The target is the hydrogenase expression/formation protein HypC.

Target sequence: MAQNMCLGVPAKIIEIEDTMALVEFGGASRKISIAMLPDAAVGDYVIVHAGYAISKVDEEEALEELNLWREVMGS

Starting Fv, numbered sequentially along each chain: VH: EVQLVQSGAEVKKPGASVKVSCKASGYDITQSLMYWVRQAPGQGLEWIGEIFAGTGRTNFNEKFKSRATLTVDTSTSTAYLELSSLRSEDTAVYYCARILVSSYWGQGTLVTVSS VL: DIQMTQSPSSLSASVGDRVTITCKASQNIDDSLAWFQQKPGKAPKGLIYSATNLQSGVPSRFSGSGSGTDFTLTISSLQPEDFATYYCQQDDLYPYTFGQGTKVEIK

This is the structural model for those sequences.
Amino acid sequence: MAQNMCLGVPAKIIEIEDTMALVEFGGASRKISIAMLPDAAVGDYVIVHAGYAISKVDEEEALEELNLWREVMGS
Amino acid sequence: EVQLVQSGAEVKKPGASVKVSCKASGYDITQSLMYWVRQAPGQGLEWIGEIFAGTGRTNFNEKFKSRATLTVDTSTSTAYLELSSLRSEDTAVYYCARILVSSYWGQGTLVTVSS
Amino acid sequence: DIQMTQSPSSLSASVGDRVTITCKASQNIDDSLAWFQQKPGKAPKGLIYSATNLQSGVPSRFSGSGSGTDFTLTISSLQPEDFATYYCQQDDLYPYTFGQGTKVEIK
């Protein structure tokens, strides 16, 4: 669950090299392409689809979504 | 120029602990994920775990989770792997690595555990 | 854990030969596969990331293909410096796991 990218759940970019990024999602890391978002930066929250970052989400909205996800996903 | 330079070889007895260092230069370790991998003599590669230096977040291969500790000293740009309760099967070369588009590996640290 | 199975375990080939090495995952890992080269006494060196992309500084004679469960590393024209052991690794799910390796020997 934590390593599987769910549609609509934001992931935080923690490292970038060229068009590749590492994102943090539920305490796990995953490699994705940022080729579709060339202005993406470390610290940005993004929506990932099929291994690509497809849009940015503002930090406040992302944190609210992540909090809802944690409540739903409970242990 | 990115370099990962590891501490020297160690000889340990069963039950002891070992702490391997990995000093990073040429990039900002605080914005990077560091992997730890080992290779027993004549064998393949085994992933131990990872640490993101910026937050200290770790993820481990469950096989090692109870005995392994990963830390980073950001002031010296040095990552550490500590492995406790050593057994003979822990004899291996231990590597640190940073891998995204570019692949950077430490030179490896041989840890020998002999009874 | 995801098991990674490489074929063959070893092979011998001549300079100039086309060499293929396969890697099979025990479940779908999409394109989350890397290839590494390791020469005796040296650390591994990354070759391919995300199944098909050449890592920085890797010669164009190396290529990767596949997705899902079946992956291939190809060396289009084997060179003397390509004598090494090659490993695949999945980075889809923890723990990340490696194939058992393929030793390439040059005649």

All structures and binding changes here come from computational prediction, not from experiments.

## Round 1: VH L33V + VL D92F + VL Y94R

VH L33 packs on target L22 and makes a backbone hydrogen bond to E15. VL D92 pairs with target R30, and VL Y94 contacts target Q3, A28 and S29.

Predicted affinity increases, and this design becomes the parent. In a shifted pose, VL R94 forms a salt bridge with target E24 and a hydrogen bond to S29, VL F92 lies against target A28, and VH V33 only grazes the target. The new charge pair may contribute, though the three effects cannot be separated.

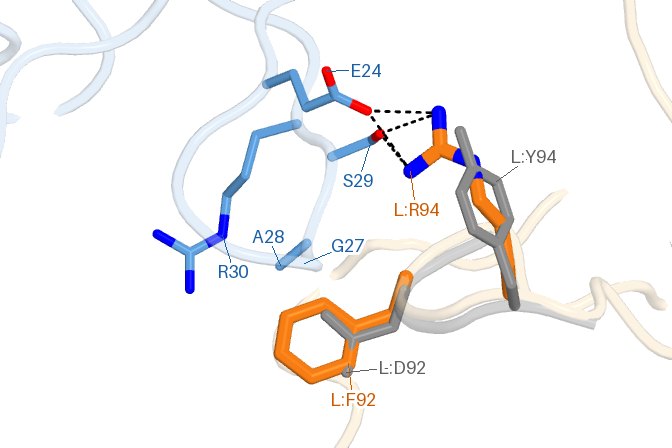
VL Y94R and VL D92F near target E24 and G27 to R30, with the old binder overlaid on the new pose (old side chains gray, new orange, target blue). The close-ups each come from a single predicted structure, whose polar contacts are dashed; the discussion ignores those that don't recur across predictions.

## Round 2: VH I99Y + VL S32E

VH I99 only brushes target E15, and VL S32 is just within reach of target S29.

The pair ranks better and is carried forward. VL E32 packs on target R30 and forms a salt bridge with K31, while VH Y99 makes no lasting contact. The gain probably comes from placing an acid beside two basic residues.

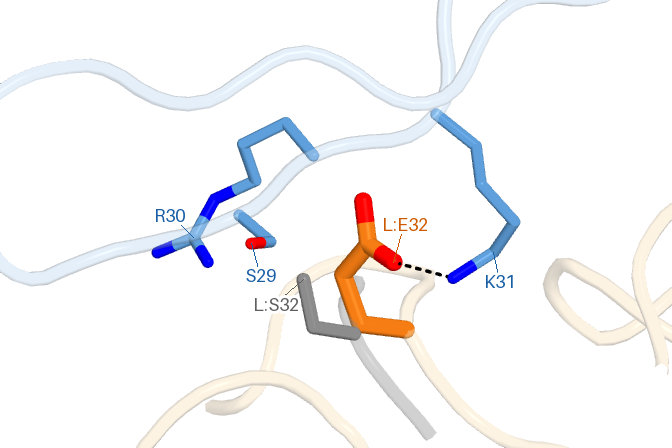
VL S32E with target S29, R30 and K31.

## Round 3: VH S102N + VL D30Y + VL Q55E

VH S102 hydrogen-bonds to target E17 through both backbone and side chain. VL D30 and VL Q55 have no regular contacts.

The combination is predicted to be harmful. VH N102 keeps both bonds, VL Y30 reaches target R30, and VL E55 stays clear. The cost may lie elsewhere, as VH V33 loses its hold on target E15 and L22.

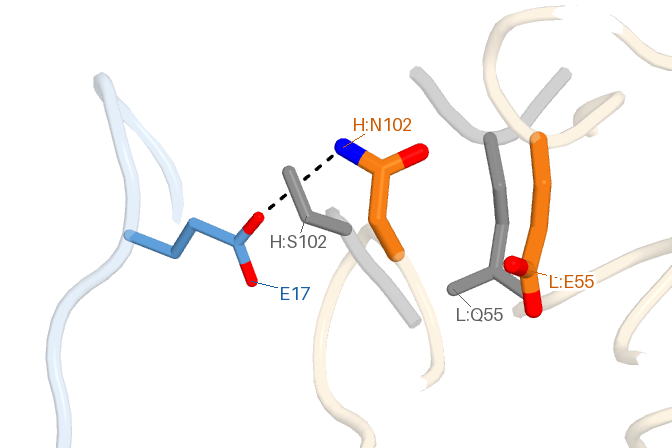
VH S102N and VL Q55E, shown with target E17.

## Round 4: VH S32G + VH Y35G + VH R57K

VH S32 rests on target E15, VH Y35 grazes target L22, and VH R57 pairs with target E24.

Predicted affinity decreases sharply. VH K57 preserves the salt bridge, but the glycines make little or no contact, and VH V33 no longer packs on target L22. Removing two side chains may loosen the region around CDR-H1.

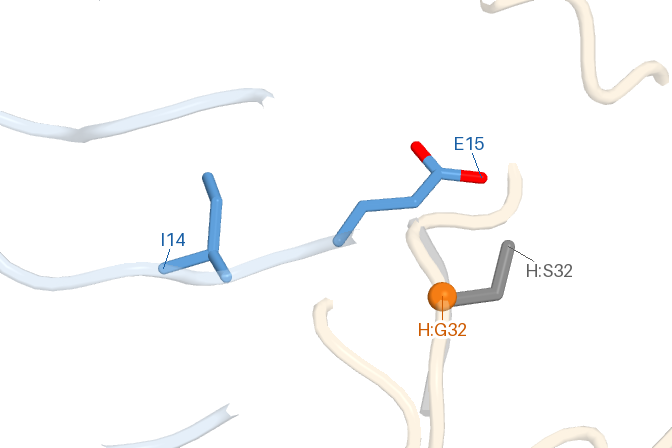
VH S32G beside target I14 and E15.

## Round 5: VH F52A + VH V101D + VH S102D

VH F52 packs on target I14 and E24. VH V101 and VH S102 both hydrogen-bond to target E17, and the valine also covers target M20.

This design ranks far worse, with no reliable pose. Plausibly, the two aspartates repel target E17 while the alanine gives up hydrophobic packing.

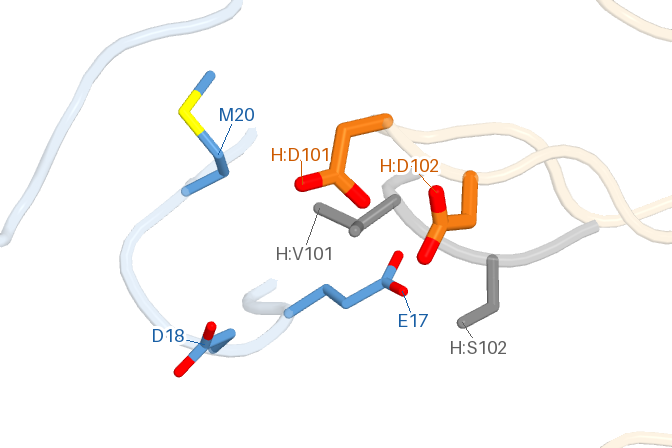
VH V101D and VH S102D with target E17, D18 and M20.

## Round 6: VH R57P + VH S102N + VL F92L

In the parent, VH R57 pairs with target E24, VH S102 bonds to target E17, and VL F92 lies on target R30.

Predicted affinity decreases. VH N102 and VL L92 still engage those partners, but VH P57 makes no stable contact, and VL R94 loses its bond to target S29. The missing salt bridge is a likely contributor.

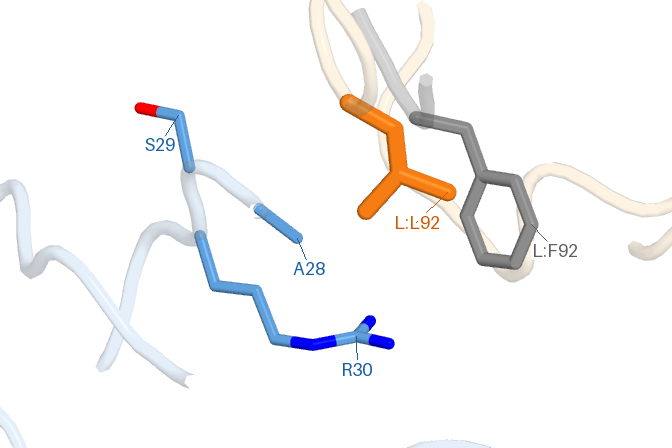
VL F92L against target A28, S29 and R30.

## Round 7: VH A53V + VH G54F

Neither original residue touches the target consistently.

The pair is predicted to be harmless but no help, so the parent stays. VH F54 reaches target V42 and G43, while VH V53 remains out of contact. The added packing may be offset by the loss of the backbone bond from VH V33 to target E15.

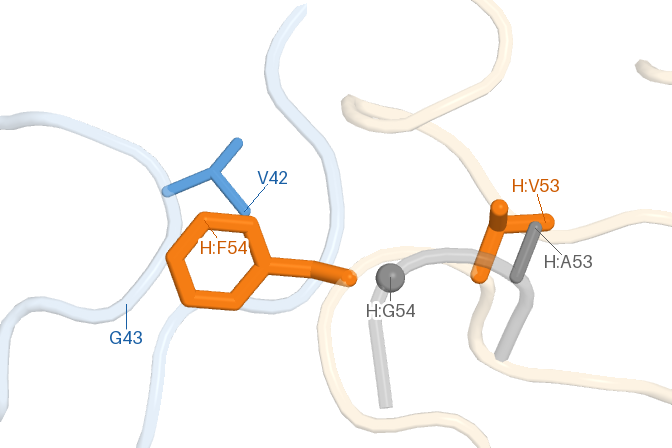
VH G54F and VH A53V with target V42 and G43.

## Round 8: VH V33R + VH L100Y + VL R94F

VH V33 packs on target I14 and L22, and VH L100 sits among target E15, I16, E17, A21 and K31. VL R94 links to target E24, G27 and S29.

Predicted affinity drops steeply, and the pose is too uncertain to read. The substitutions put a charge at a hydrophobic contact, enlarge a closely surrounded side chain and remove a salt bridge. Any of these could be responsible.

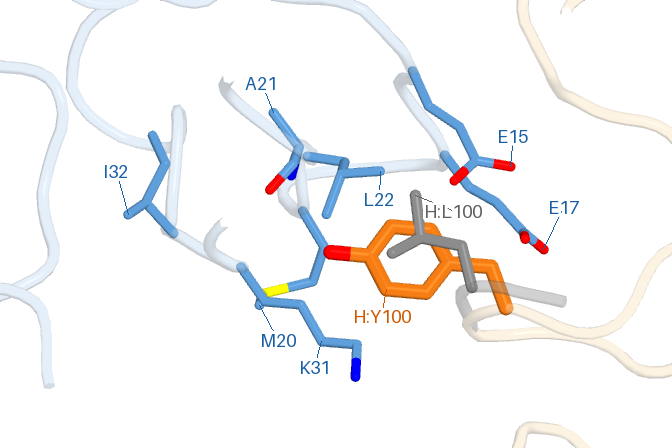
VH L100Y with target E15, E17, M20, A21, L22, K31 and I32.

## Round 9: VH V101G + VL F92Y

VH V101 lies against target E17 and M20, and VL F92 against target R30.

Together they are predicted to be very harmful. VL Y92 still packs on target R30 and adds A28. VH G101 keeps the backbone bond to target E17 but loses all packing, which suggests that the valine side chain matters.

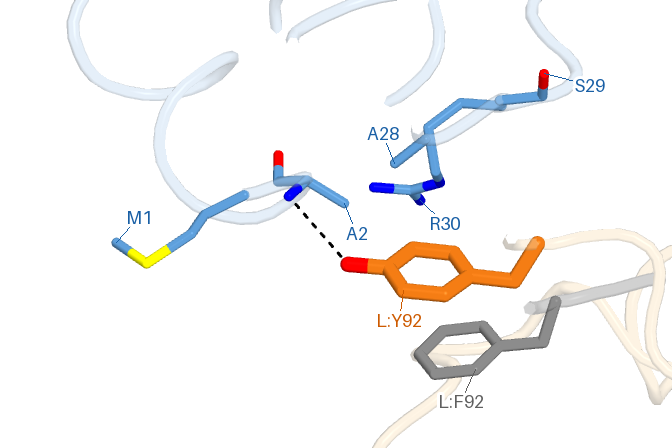
VL F92Y with target M1, A2 and A28 to R30.

## Round 10: VH Y35N + VH R98K + VL D91E

VH Y35 lightly touches target L22. VH R98 forms a salt bridge with target E15, as VL D91 does with target K31.

The result ranks much worse. VL E91 keeps its bridge, but VH K98 only skims target E15 and E17, and VH N35 has no steady contact. Lysine may lack the reach and broad bonding face of arginine. Losing the tyrosine could also matter, as in round 4.

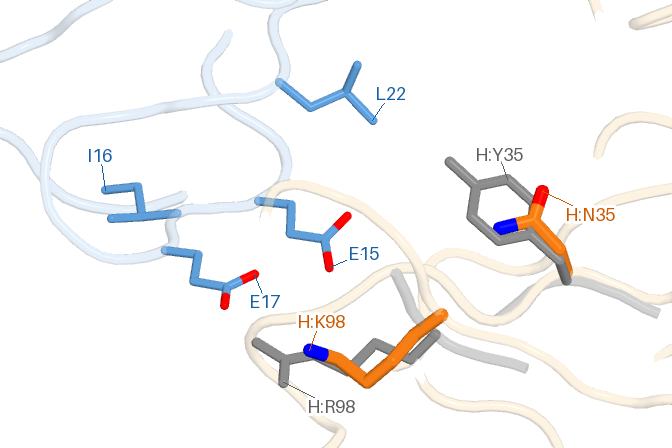
VH R98K and VH Y35N with target E15, I16, E17 and L22.

## Round 11: VH T55V + VH N59R + VL F92N

VH T55 grazes target K12, VH N59 has no persistent contact, and VL F92 packs on target R30 and makes a backbone bond to it.

Predicted affinity decreases. VH R59 gains a salt bridge to target E24, and VH V55 changes little. VL N92 loses contact, and VL E32 switches from target K31 to R30. Another arginine at target E24 apparently cannot make up for these changes.

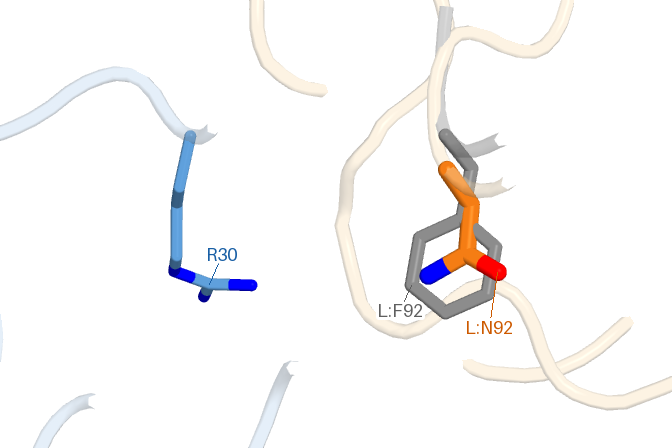
VL F92N and target R30.

## Round 12: VH L100F + VH S102D + VL F92D

VH L100 nestles between target E15 to E17, A21 and K31. VH S102 bonds to target E17, and VL F92 covers target R30.

This set ranks far worse. VH F100 touches more residues, adding target M20 and L22, but VH D102 sits close to the like-charged target E17, and VL D92 keeps only a backbone bond to target S29. Repulsion and lost packing probably outweigh the extra contacts.

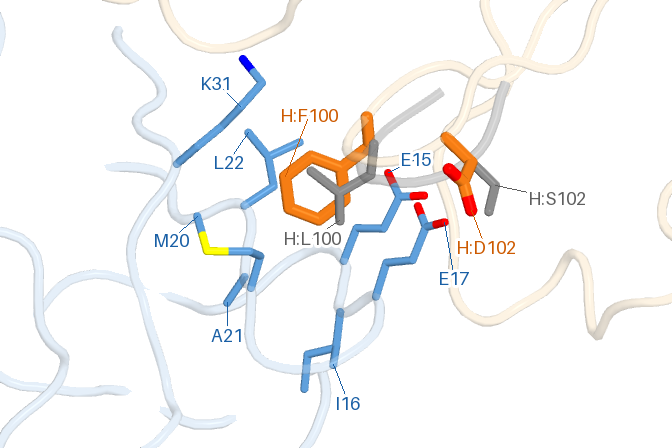
VH L100F and VH S102D with target E15 to E17, M20 to L22 and K31.

## Round 13: VH Q31P + VL F92M + VL R94P

VH Q31 packs on target V42 and VL F92 on target R30. VL R94 makes polar contacts with target E24, G27 and S29.

The trio is predicted to be harmful. The pose shifts, and VH P31 leaves target V42. VL M92 still lies on target R30, but VL P94 merely packs on target A28. Losing the arginine's bonds may be what lets the binder slide.

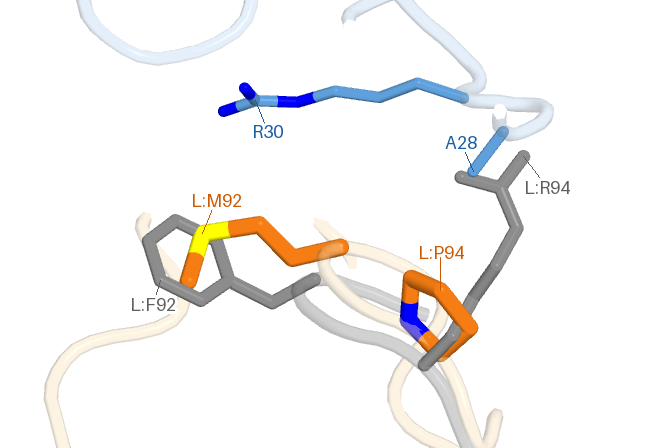
VL R94P and VL F92M near target A28 and R30, with the old binder overlaid on the new pose.

## Round 14: VH R57Y + VH L100I + VL Y49N

VH R57 pairs with target E24, VH L100 packs along target E15 to E17, and the framework residue VL Y49 rests on target M20.

Predicted affinity falls heavily, and no dependable pose emerges. A lost charge, a differently branched side chain and a missing ring are all possible causes.

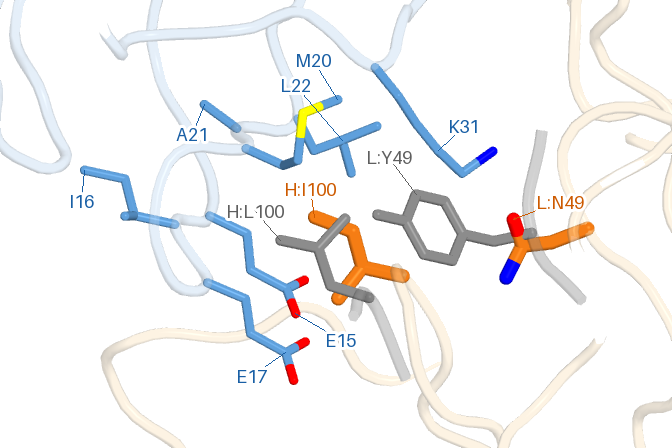
VH L100I and VL Y49N with target E15 to E17, M20 to L22 and K31.

## Round 15: VH Q31S + VH S32N + VH T55Y

VH Q31 contacts target V42, VH S32 contacts target E15, and VH T55 just reaches target K12.

The design ranks far worse. VH Y55 spreads over target K12, I14 and V42, and VH N32 hydrogen-bonds to target E15. However, VH S31 leaves target V42, VH V33 loses target E15 and L22, and VH F52 loses target E24. New contacts at the edge seem to displace more useful ones.

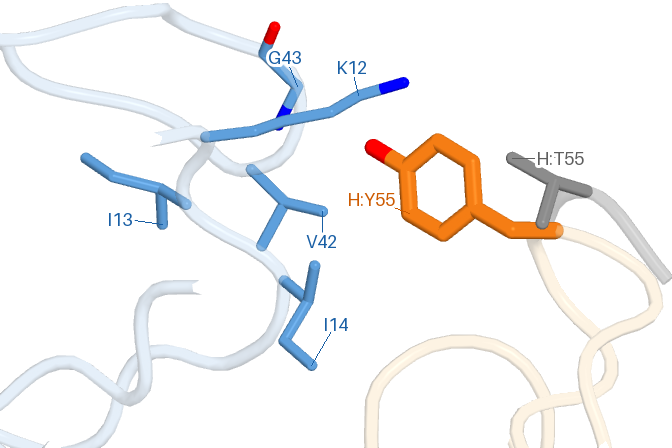
VH T55Y with target K12 to I14, V42 and G43.

## Final design

The best design is the one from round 2, carrying VH L33V + VH I99Y + VL S32E + VL D92F + VL Y94R. It ranks far better than the start, and its predicted interface is moderately confident.

Final sequence: VH: EVQLVQSGAEVKKPGASVKVSCKASGYDITQSVMYWVRQAPGQGLEWIGEIFAGTGRTNFNEKFKSRATLTVDTSTSTAYLELSSLRSEDTAVYYCARYLVSSYWGQGTLVTVSS VL: DIQMTQSPSSLSASVGDRVTITCKASQNIDDELAWFQQKPGKAPKGLIYSATNLQSGVPSRFSGSGSGTDFTLTISSLQPEDFATYYCQQDFLRPYTFGQGTKVEIK

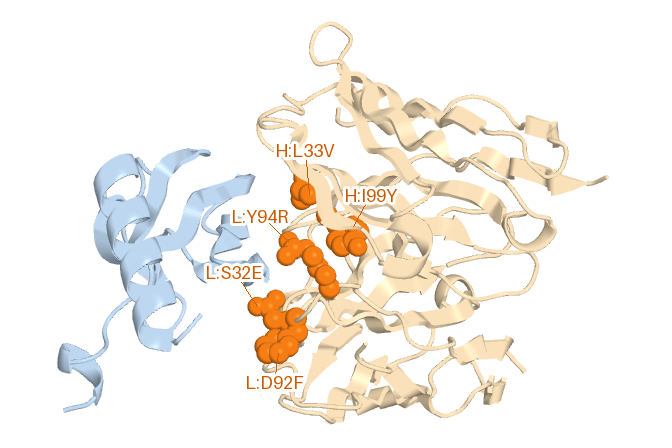
The final complex, with the target pale blue, the binder pale orange and side chains changed from the start as orange spheres.

## What HypC wants from a binder

Substitutions were always tested in groups, so preferences at single positions are inferences. The predictions favor matching the target's charges: arginine at VH 98 for target E15, arginines at VH 57 and VL 94 for target E24, and acids at VL 32 and VL 91 for target K31. They also favor a small, neutral hydrogen-bonding residue at VH 102 for target E17.

The favored packing comes from VH V33 and VH F52 around target I14 and L22, VH L100 along target E15 to E17, VH V101 and VL Y49 on target M20, and VL F92 on target R30.

The predictions argue against acids next to target E17, glycine in place of packing side chains, and removing VH Y35. Extra aromatic contacts near target V42 bring no predicted gain in designs that also lose the backbone bond from VH V33 to target E15.